The target was a CsoR family transcriptional regulator from the Terrabacteria group.

Target sequence: MQNCTNCHDCSRKKQRTEEEKKKITKRLNIIEGQIKGIRQMIDNERYCADILIQISAIDKSLKSLGTELLKEHLSSCVVEDIKNDKLEVIDEVVALFERMNR

Starting minibinder sequence: SSSRELKEEALEVLEDVIEKLDKLEEEEEDEPEEAEEADEEDEEIQREAQKDFDAMKELIKRNQ

Here is the predicted structure of the unmutated complex.
């Protein structure tokens, strides 16, 4: 069973330029720093409300990254699938979008 | 079935969704401190994008 997202490869991989990888990695590094911040707040016995505010910020950062990846997926793989009469992809992206916005 | 026109309509709606997602991305880069009004606008954009996805799904099912 294939579990990749590459629209140009039967193994469903997604090729990215080094520039694209840098953009995603930069956003991931920010999220890692936010998670480390939560760990430090726990270690320092910070007030729970302060920690929940930071968790909310991480949630927004992850949602933002997911939106970027979804936009990229729609504009490349999904467009090509529709042009090639693979219309079942639409059910997949509807489910992905709903999952991301819960 | 006449899938050419159906695919063109689906692609047009898809392009509208992509533009809405692009708007969401731009607002995140600019102003985290002004986020309360941006959050409400982002939620509206997300709701409109969901409507576009649902319409595209219904369009394809009805014209199969």
């Amino acid at each position: 069973m294939q579990n990749c997202t590459n629209c140009h490869d039967c193994s469903r991989k997604k090729q990215r330029t080094e520039e694209e990888k840098k953009k995603i990695t930069k956003r991931l590094n920010i999220i890692e720093g936010q998670i480390k911040g939560i760990r430090q707040m726990i270690d320092n016995e910070r007030y729970c409300a302060d920690i929940l505010i930071q968790i909310s910020a991480i949630d927004k950062s992850l949602k933002s990254l997911g939106t970027e990846l979804l936009k990229e997926h729609l504009s490349s793989c999904v467009v090509e699938d529709i042009k090639n009469d693979k219309l079942e992809v639409i059910d997949e992206v509807v489910a992905l979008f709903e999952r991301m916005n819960r | 079935s006449s899938s050419r026109e159906l695919k063109e309509e689906a692609l047009e709606v898809l392009e509208d969704v992509i533009e809405k997602l692009d708007k969401l991305e731009e607002e995140e880069e600019d102003e985290p401190e002004e986020a309360e009004e941006a959050d409400e606008e982002d939620e509206e954009i997300q709701r409109e994008a969901q409507k576009d996805f649902d319409a595209m799904k219904e369009l394809i099912k009805r014209n199969q």

All structures and effects on binding were computed rather than measured, and reflect how a structure prediction model judged the interface.

The first candidate, P32A, replaced a proline in the binder's second helix that had no steady contact with the target. The prediction was of a probably worse binder. The variant could not be placed confidently on the target, and the contacts did not explain the loss.

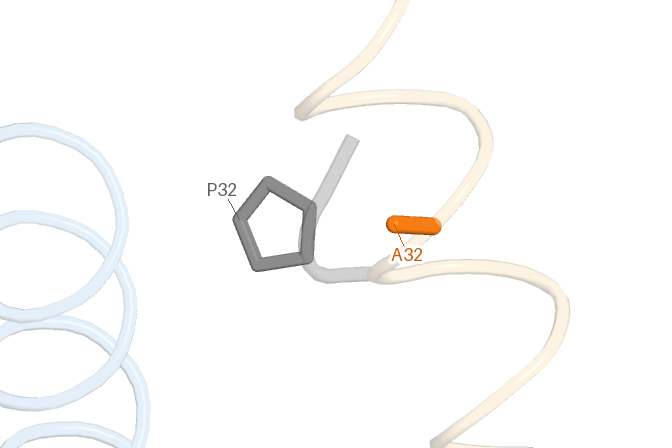
P32A, with the old side chain gray and the new one orange; target residues, blue in close-ups, are too distant to appear. These views use one predicted model apiece and draw its polar contacts as dashes; the description keeps to bonds found in a majority of the models.

E5R reversed a charge in the binder's first helix, where Glu5 had no regular partner on the target. The variant was predicted to bind about as well, although its placement was uncertain. The starting design remained the incumbent.

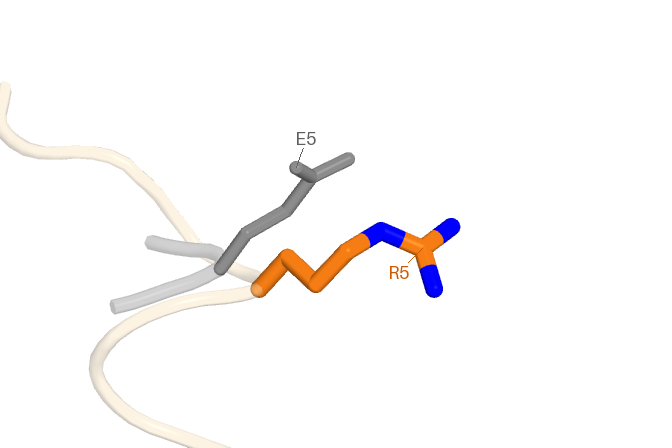
E5R, with no target residue near enough to be drawn.

Q50R altered a second-helix glutamine that lay against the target's Phe97. By prediction it was likely a wash, and it was not kept. Arg50 retained that contact and formed a salt bridge with the target's Glu98, but such a pair may gain little over leaving both charges in water.

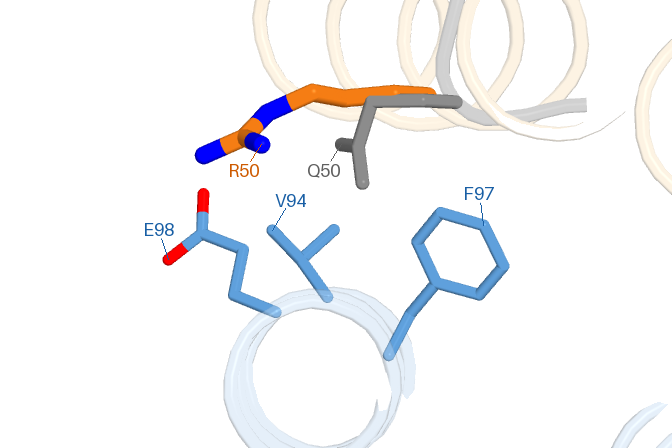
Q50R beside target residues Val94, Phe97 and Glu98.

F53N put a small amide in place of a second-helix ring that rested on the target's Leu74, Val93, Val94 and Phe97. It was computed to be a probably poorer binder. No reliable complex emerged, presumably because asparagine could not cover this hydrophobic patch.

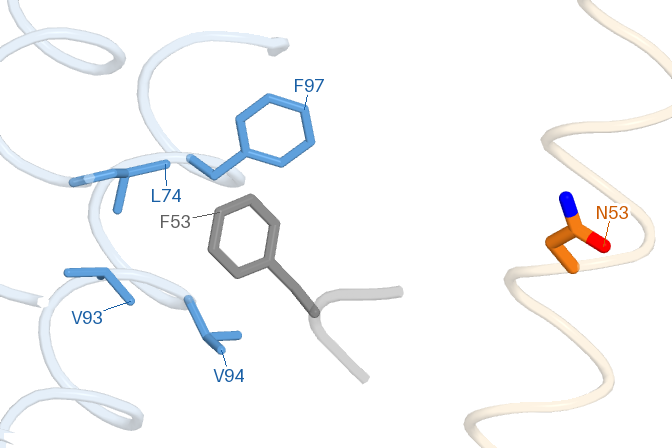
F53N overlaid on the earlier pose, with target residues Leu74, Val93, Val94 and Phe97.

F53A cut the same ring back to a methyl group. The variant was predicted to bind the target worse, and its position was unresolved. Since alanine is nonpolar, the patch appeared to need bulk as well as hydrophobicity.

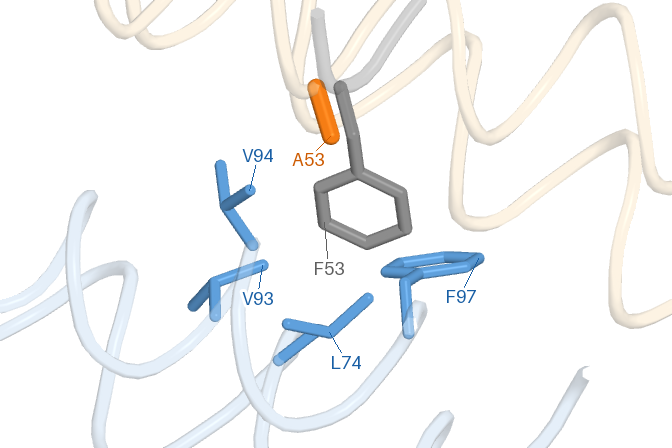
F53A facing target residues Leu74, Val93, Val94 and Phe97.

I18N+M56A+I60S involved both binder helices. Ile18, in the first, had touched the target's Lys71, Leu74 and Ser75; in the second, Met56 and Ile60 had met its Ile90, with Ile60 also reaching its Leu87. The combination was modelled as a likely setback and gave no dependable pose. Lost nonpolar surface was a plausible cause, though no single mutation could be blamed.

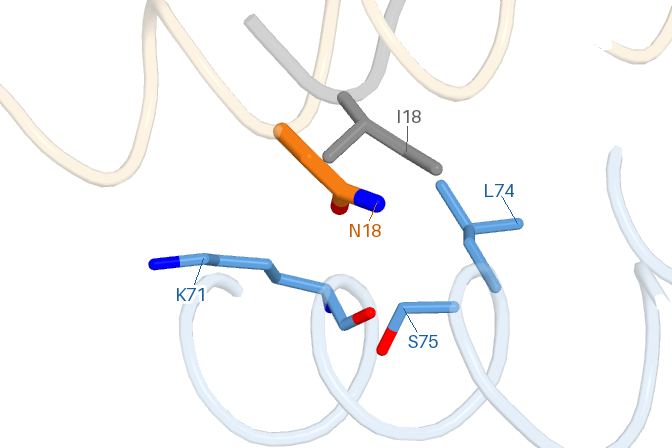
I18N with target residues Lys71, Leu74 and Ser75.

L11G removed a first-helix side chain nestled against the target's Val79, Ile82 and Lys83. The calculation indicated a probably weaker binder, with no clear docking arrangement. Glycine offers nothing to pack and tends to loosen helices, and either effect could have contributed.

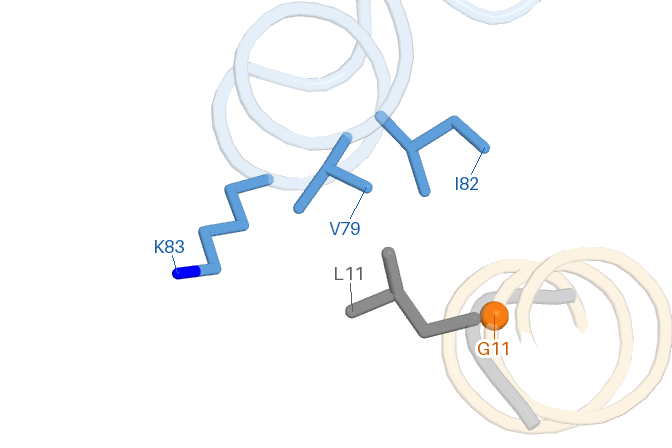
L11G with target residues Val79, Ile82 and Lys83.

M56A, now alone, shortened the binder methionine that touched the target's Ile90. This variant was expected to bind less well, and could not be positioned with confidence. The result suggested that even this modest hydrophobic contact mattered.

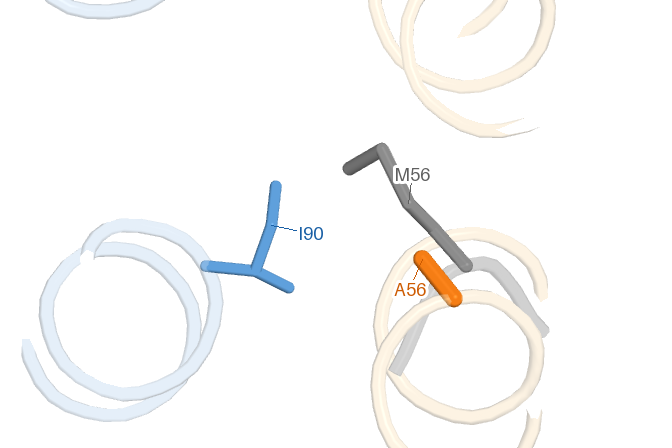
M56A opposite the target's Ile90.

V17L+I18Y+F53Y enlarged three binder residues. Val17, in the first helix, had grazed the target's Leu74, Ile18 had lain along its Lys71, Leu74 and Ser75, and Phe53 had covered the patch around its Val93. The set was likely a step backward, according to the prediction. No trustworthy pose was found; crowding or buried tyrosine hydroxyls may have been responsible.

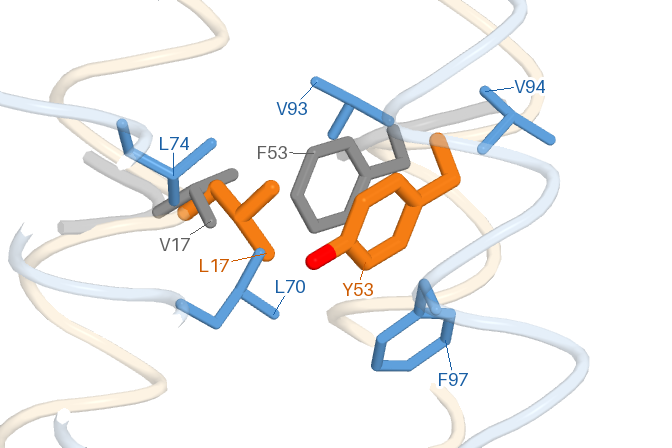
F53Y and V17L among target residues Leu70, Leu74, Val93, Val94 and Phe97.

E25Q neutralized a first-helix glutamate that formed a salt bridge with the target's Lys71 but also pressed against its like-charged Glu68. The computed change was probably neutral, leaving the starting design as the incumbent. Gln25 hydrogen-bonded to the target's Ser64 and Glu68 and leaned on its Thr67, gains that perhaps only offset the lost salt bridge.

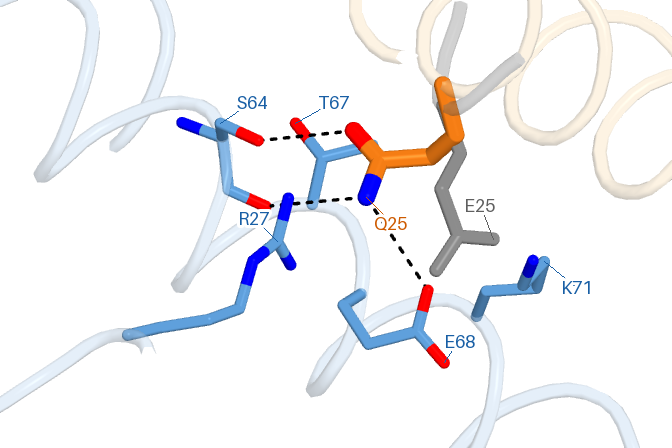
E25Q with target residues Arg27, Ser64, Thr67, Glu68 and Lys71.

E25A trimmed away the same glutamate from beside the target's Glu68 and Lys71. The variant was predicted to bind better and became the incumbent. Ala25 only brushed the target's Ser64, Thr67 and Glu68. Because glutamine had also removed the charge without benefit, alanine's small size or preference for helices probably contributed.

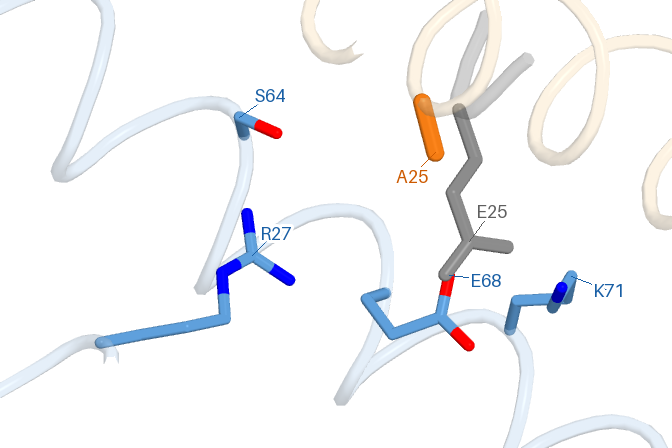
E25A with target residues Arg27, Ser64, Glu68 and Lys71.

L14S, made with Ala25 in place, exchanged a first-helix leucine seated on the target's Leu74, Val78 and Val79. It was predicted to be a likely setback, and the binder found no definite seat. A short hydroxyl side chain was presumably a poor match for these aliphatic neighbors.

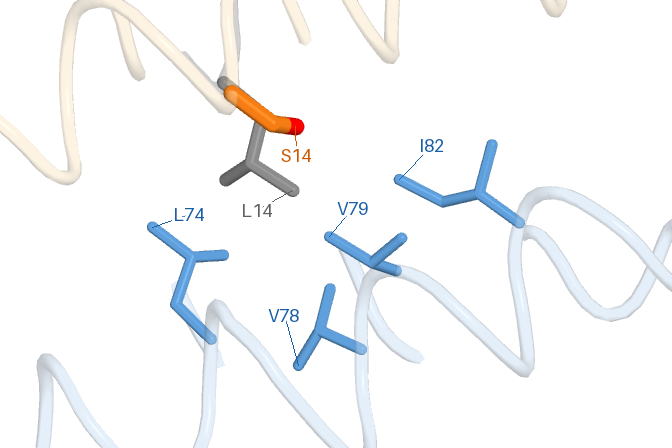
L14S with target residues Leu74, Val78, Val79 and Ile82.

F53N was then tried in the Ala25 incumbent, whose Phe53 still touched the target's Leu74, Val93, Val94 and Phe97. The prediction was of a probably far worse binder, with no credible pose. The change at binder position 25 evidently had not made the ring dispensable.

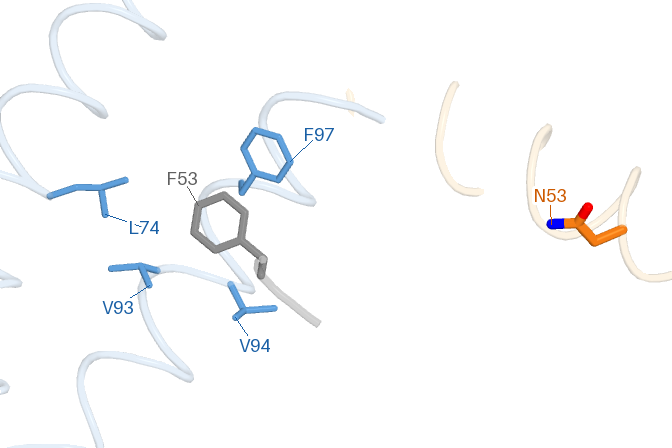
F53N overlaid on the incumbent's pose, with target residues Leu74, Val93, Val94 and Phe97.

L6F+I18L+A25P lay wholly in the first helix. Leu6 had skimmed the target's Leu87, Ile18 had contacted its Lys71, Leu74 and Ser75, and Ala25 had lightly touched its Ser64, Thr67 and Glu68. The variant was modelled to bind worse, and its orientation was uncertain. Proline may have disturbed the helix, but its effect was not isolated.

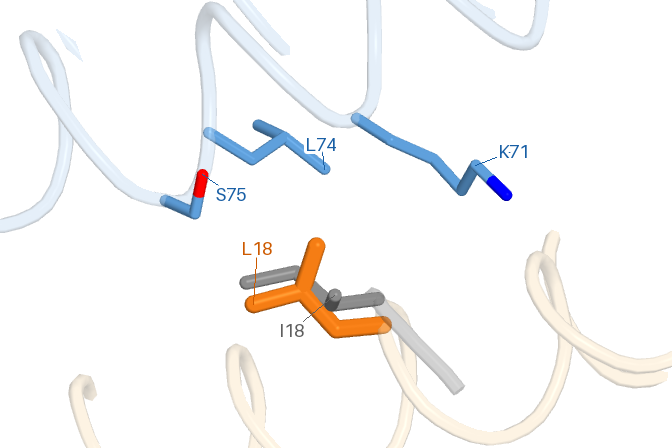
I18L beside target residues Lys71, Leu74 and Ser75.

A10L lengthened a first-helix alanine that made no consistent target contact. By prediction it was likely a large improvement, and it joined E25A in the incumbent. Leu10 reached the target's Ile82 and Leu87, apparently filling unused hydrophobic space. Elsewhere, binder Lys7 gained packing against target Lys83 and binder Gln50 a hydrogen bond to target Glu98, while binder Asp22 came near the like-charged target Glu68.

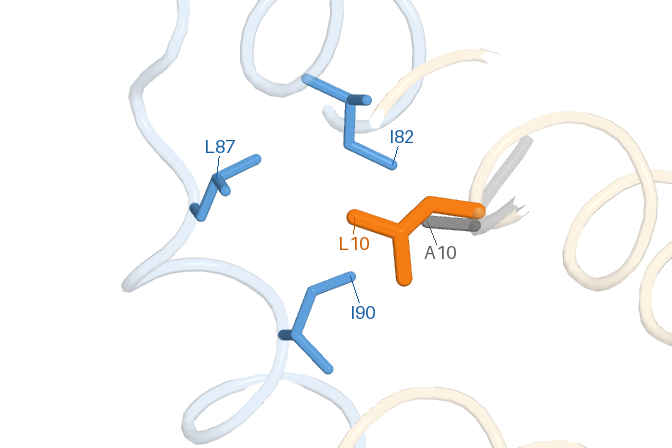
A10L with target residues Ile82, Leu87 and Ile90.

K7I replaced a first-helix lysine that lay across the target's Ile82, Lys83 and Asp85, hydrogen-bonding to the Lys83 backbone and forming a salt bridge with Asp85. It was computed to be a probably much weaker binder. The pose changed, with Ile7 now against the target's Leu74, Val78 and Ile90. The lysine's polar contacts may have helped hold the helix in register.

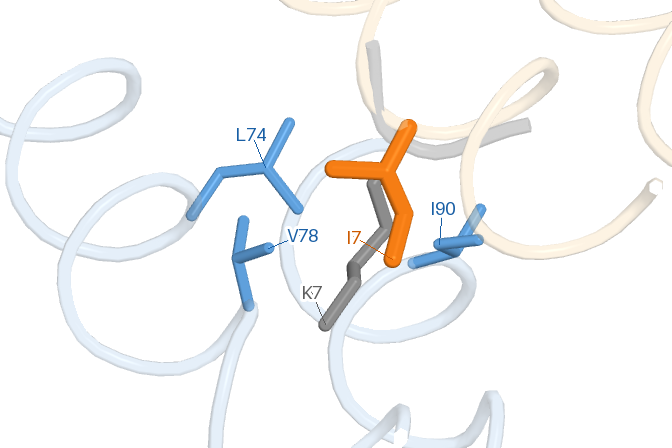
K7I with target residues Leu74, Val78 and Ile90, the earlier binder overlaid on the variant's pose.

L14M+E28Q+F53Y changed binder Leu14, which met the target's Leu74, Val78 and Val79; loop residue Glu28, which met its Ser64; and Phe53, which now met its Val93, Val94 and Phe97. The variant was predicted to bind far worse and lacked a convincing pose. Both candidates containing Tyr53 had thus lost ground, consistent with a poorly tolerated hydroxyl, although neither tested it alone.

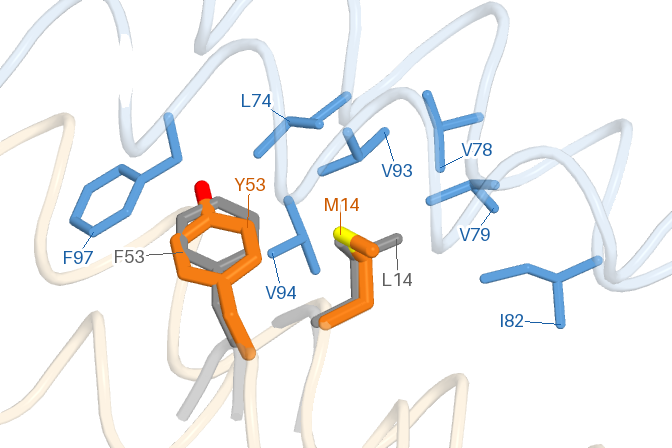
F53Y and L14M with target residues Leu74, Val78, Val79, Ile82, Val93, Val94 and Phe97.

S3R+K7R+K57Q altered both ends of the binder. In the first helix, Ser3 had scarcely reached the target's Asp85, with which Lys7 was paired; in the second, Lys57 had rested on the target's Val94. The combination was modelled as a likely improvement and became the incumbent. Both arginines formed salt bridges with Asp85, and Arg7 kept contact with target Ile82 while losing Lys83. Gln57 stayed on Val94 and hydrogen-bonded to target Asp91. These polar pairings plausibly helped, but the credit could not be divided.

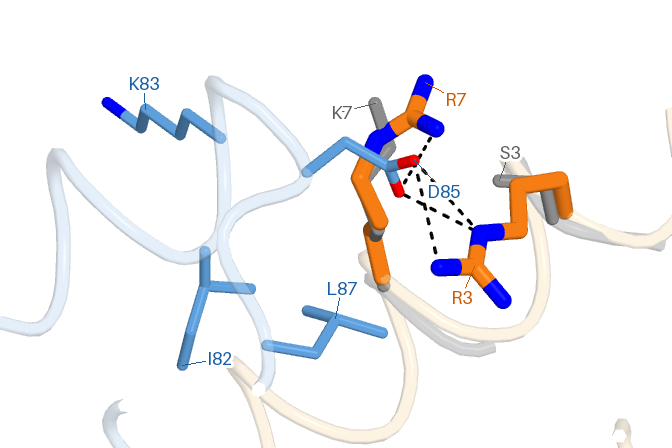
K7R and S3R with target residues Ile82, Lys83, Asp85 and Leu87.

The best design overall carried S3R+K7R+A10L+E25A+K57Q. It had a confidently modelled interface and was predicted to bind far better than the starting design.

Final sequence: SSRRELREELLEVLEDVIEKLDKLAEEEEDEPEEAEEADEEDEEIQREAQKDFDAMQELIKRNQ

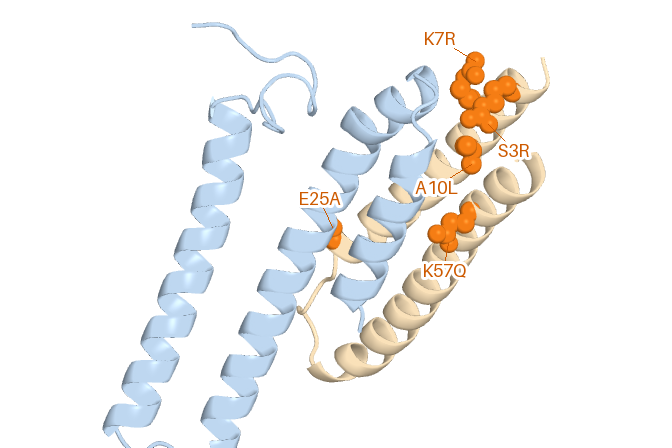
The final complex, with the target pale blue, the binder pale orange and the mutated side chains as orange spheres.

Against this target, the predictions favored a continuous hydrophobic face spanning both binder helices. Leu10, Leu11 and Leu14 covered the target's Leu74, Val78, Val79, Ile82 and Leu87, while Phe53 and Met56 covered its Ile90, Val93, Val94 and Phe97. At each of these binder positions, a bulky nonpolar side chain outperformed the smaller ones tried. Binder Ile18, Leu21, Ala49 and Ile60 extended that face, though none was tested alone.

At the margins, the predictions favored alanine at binder position 25 and, as a set, arginines at 3 and 7 facing the target's Asp85 with glutamine at 57 facing its Asp91. An added salt bridge from position 50 brought no clear gain. They disfavored shrinking the hydrophobic anchors or making them polar, exchanging the positive charge at 7 for isoleucine, and replacing Pro32 with alanine. Tyrosine at 18 or 53 and proline at 25 also warranted caution, on the weaker evidence of combined mutations.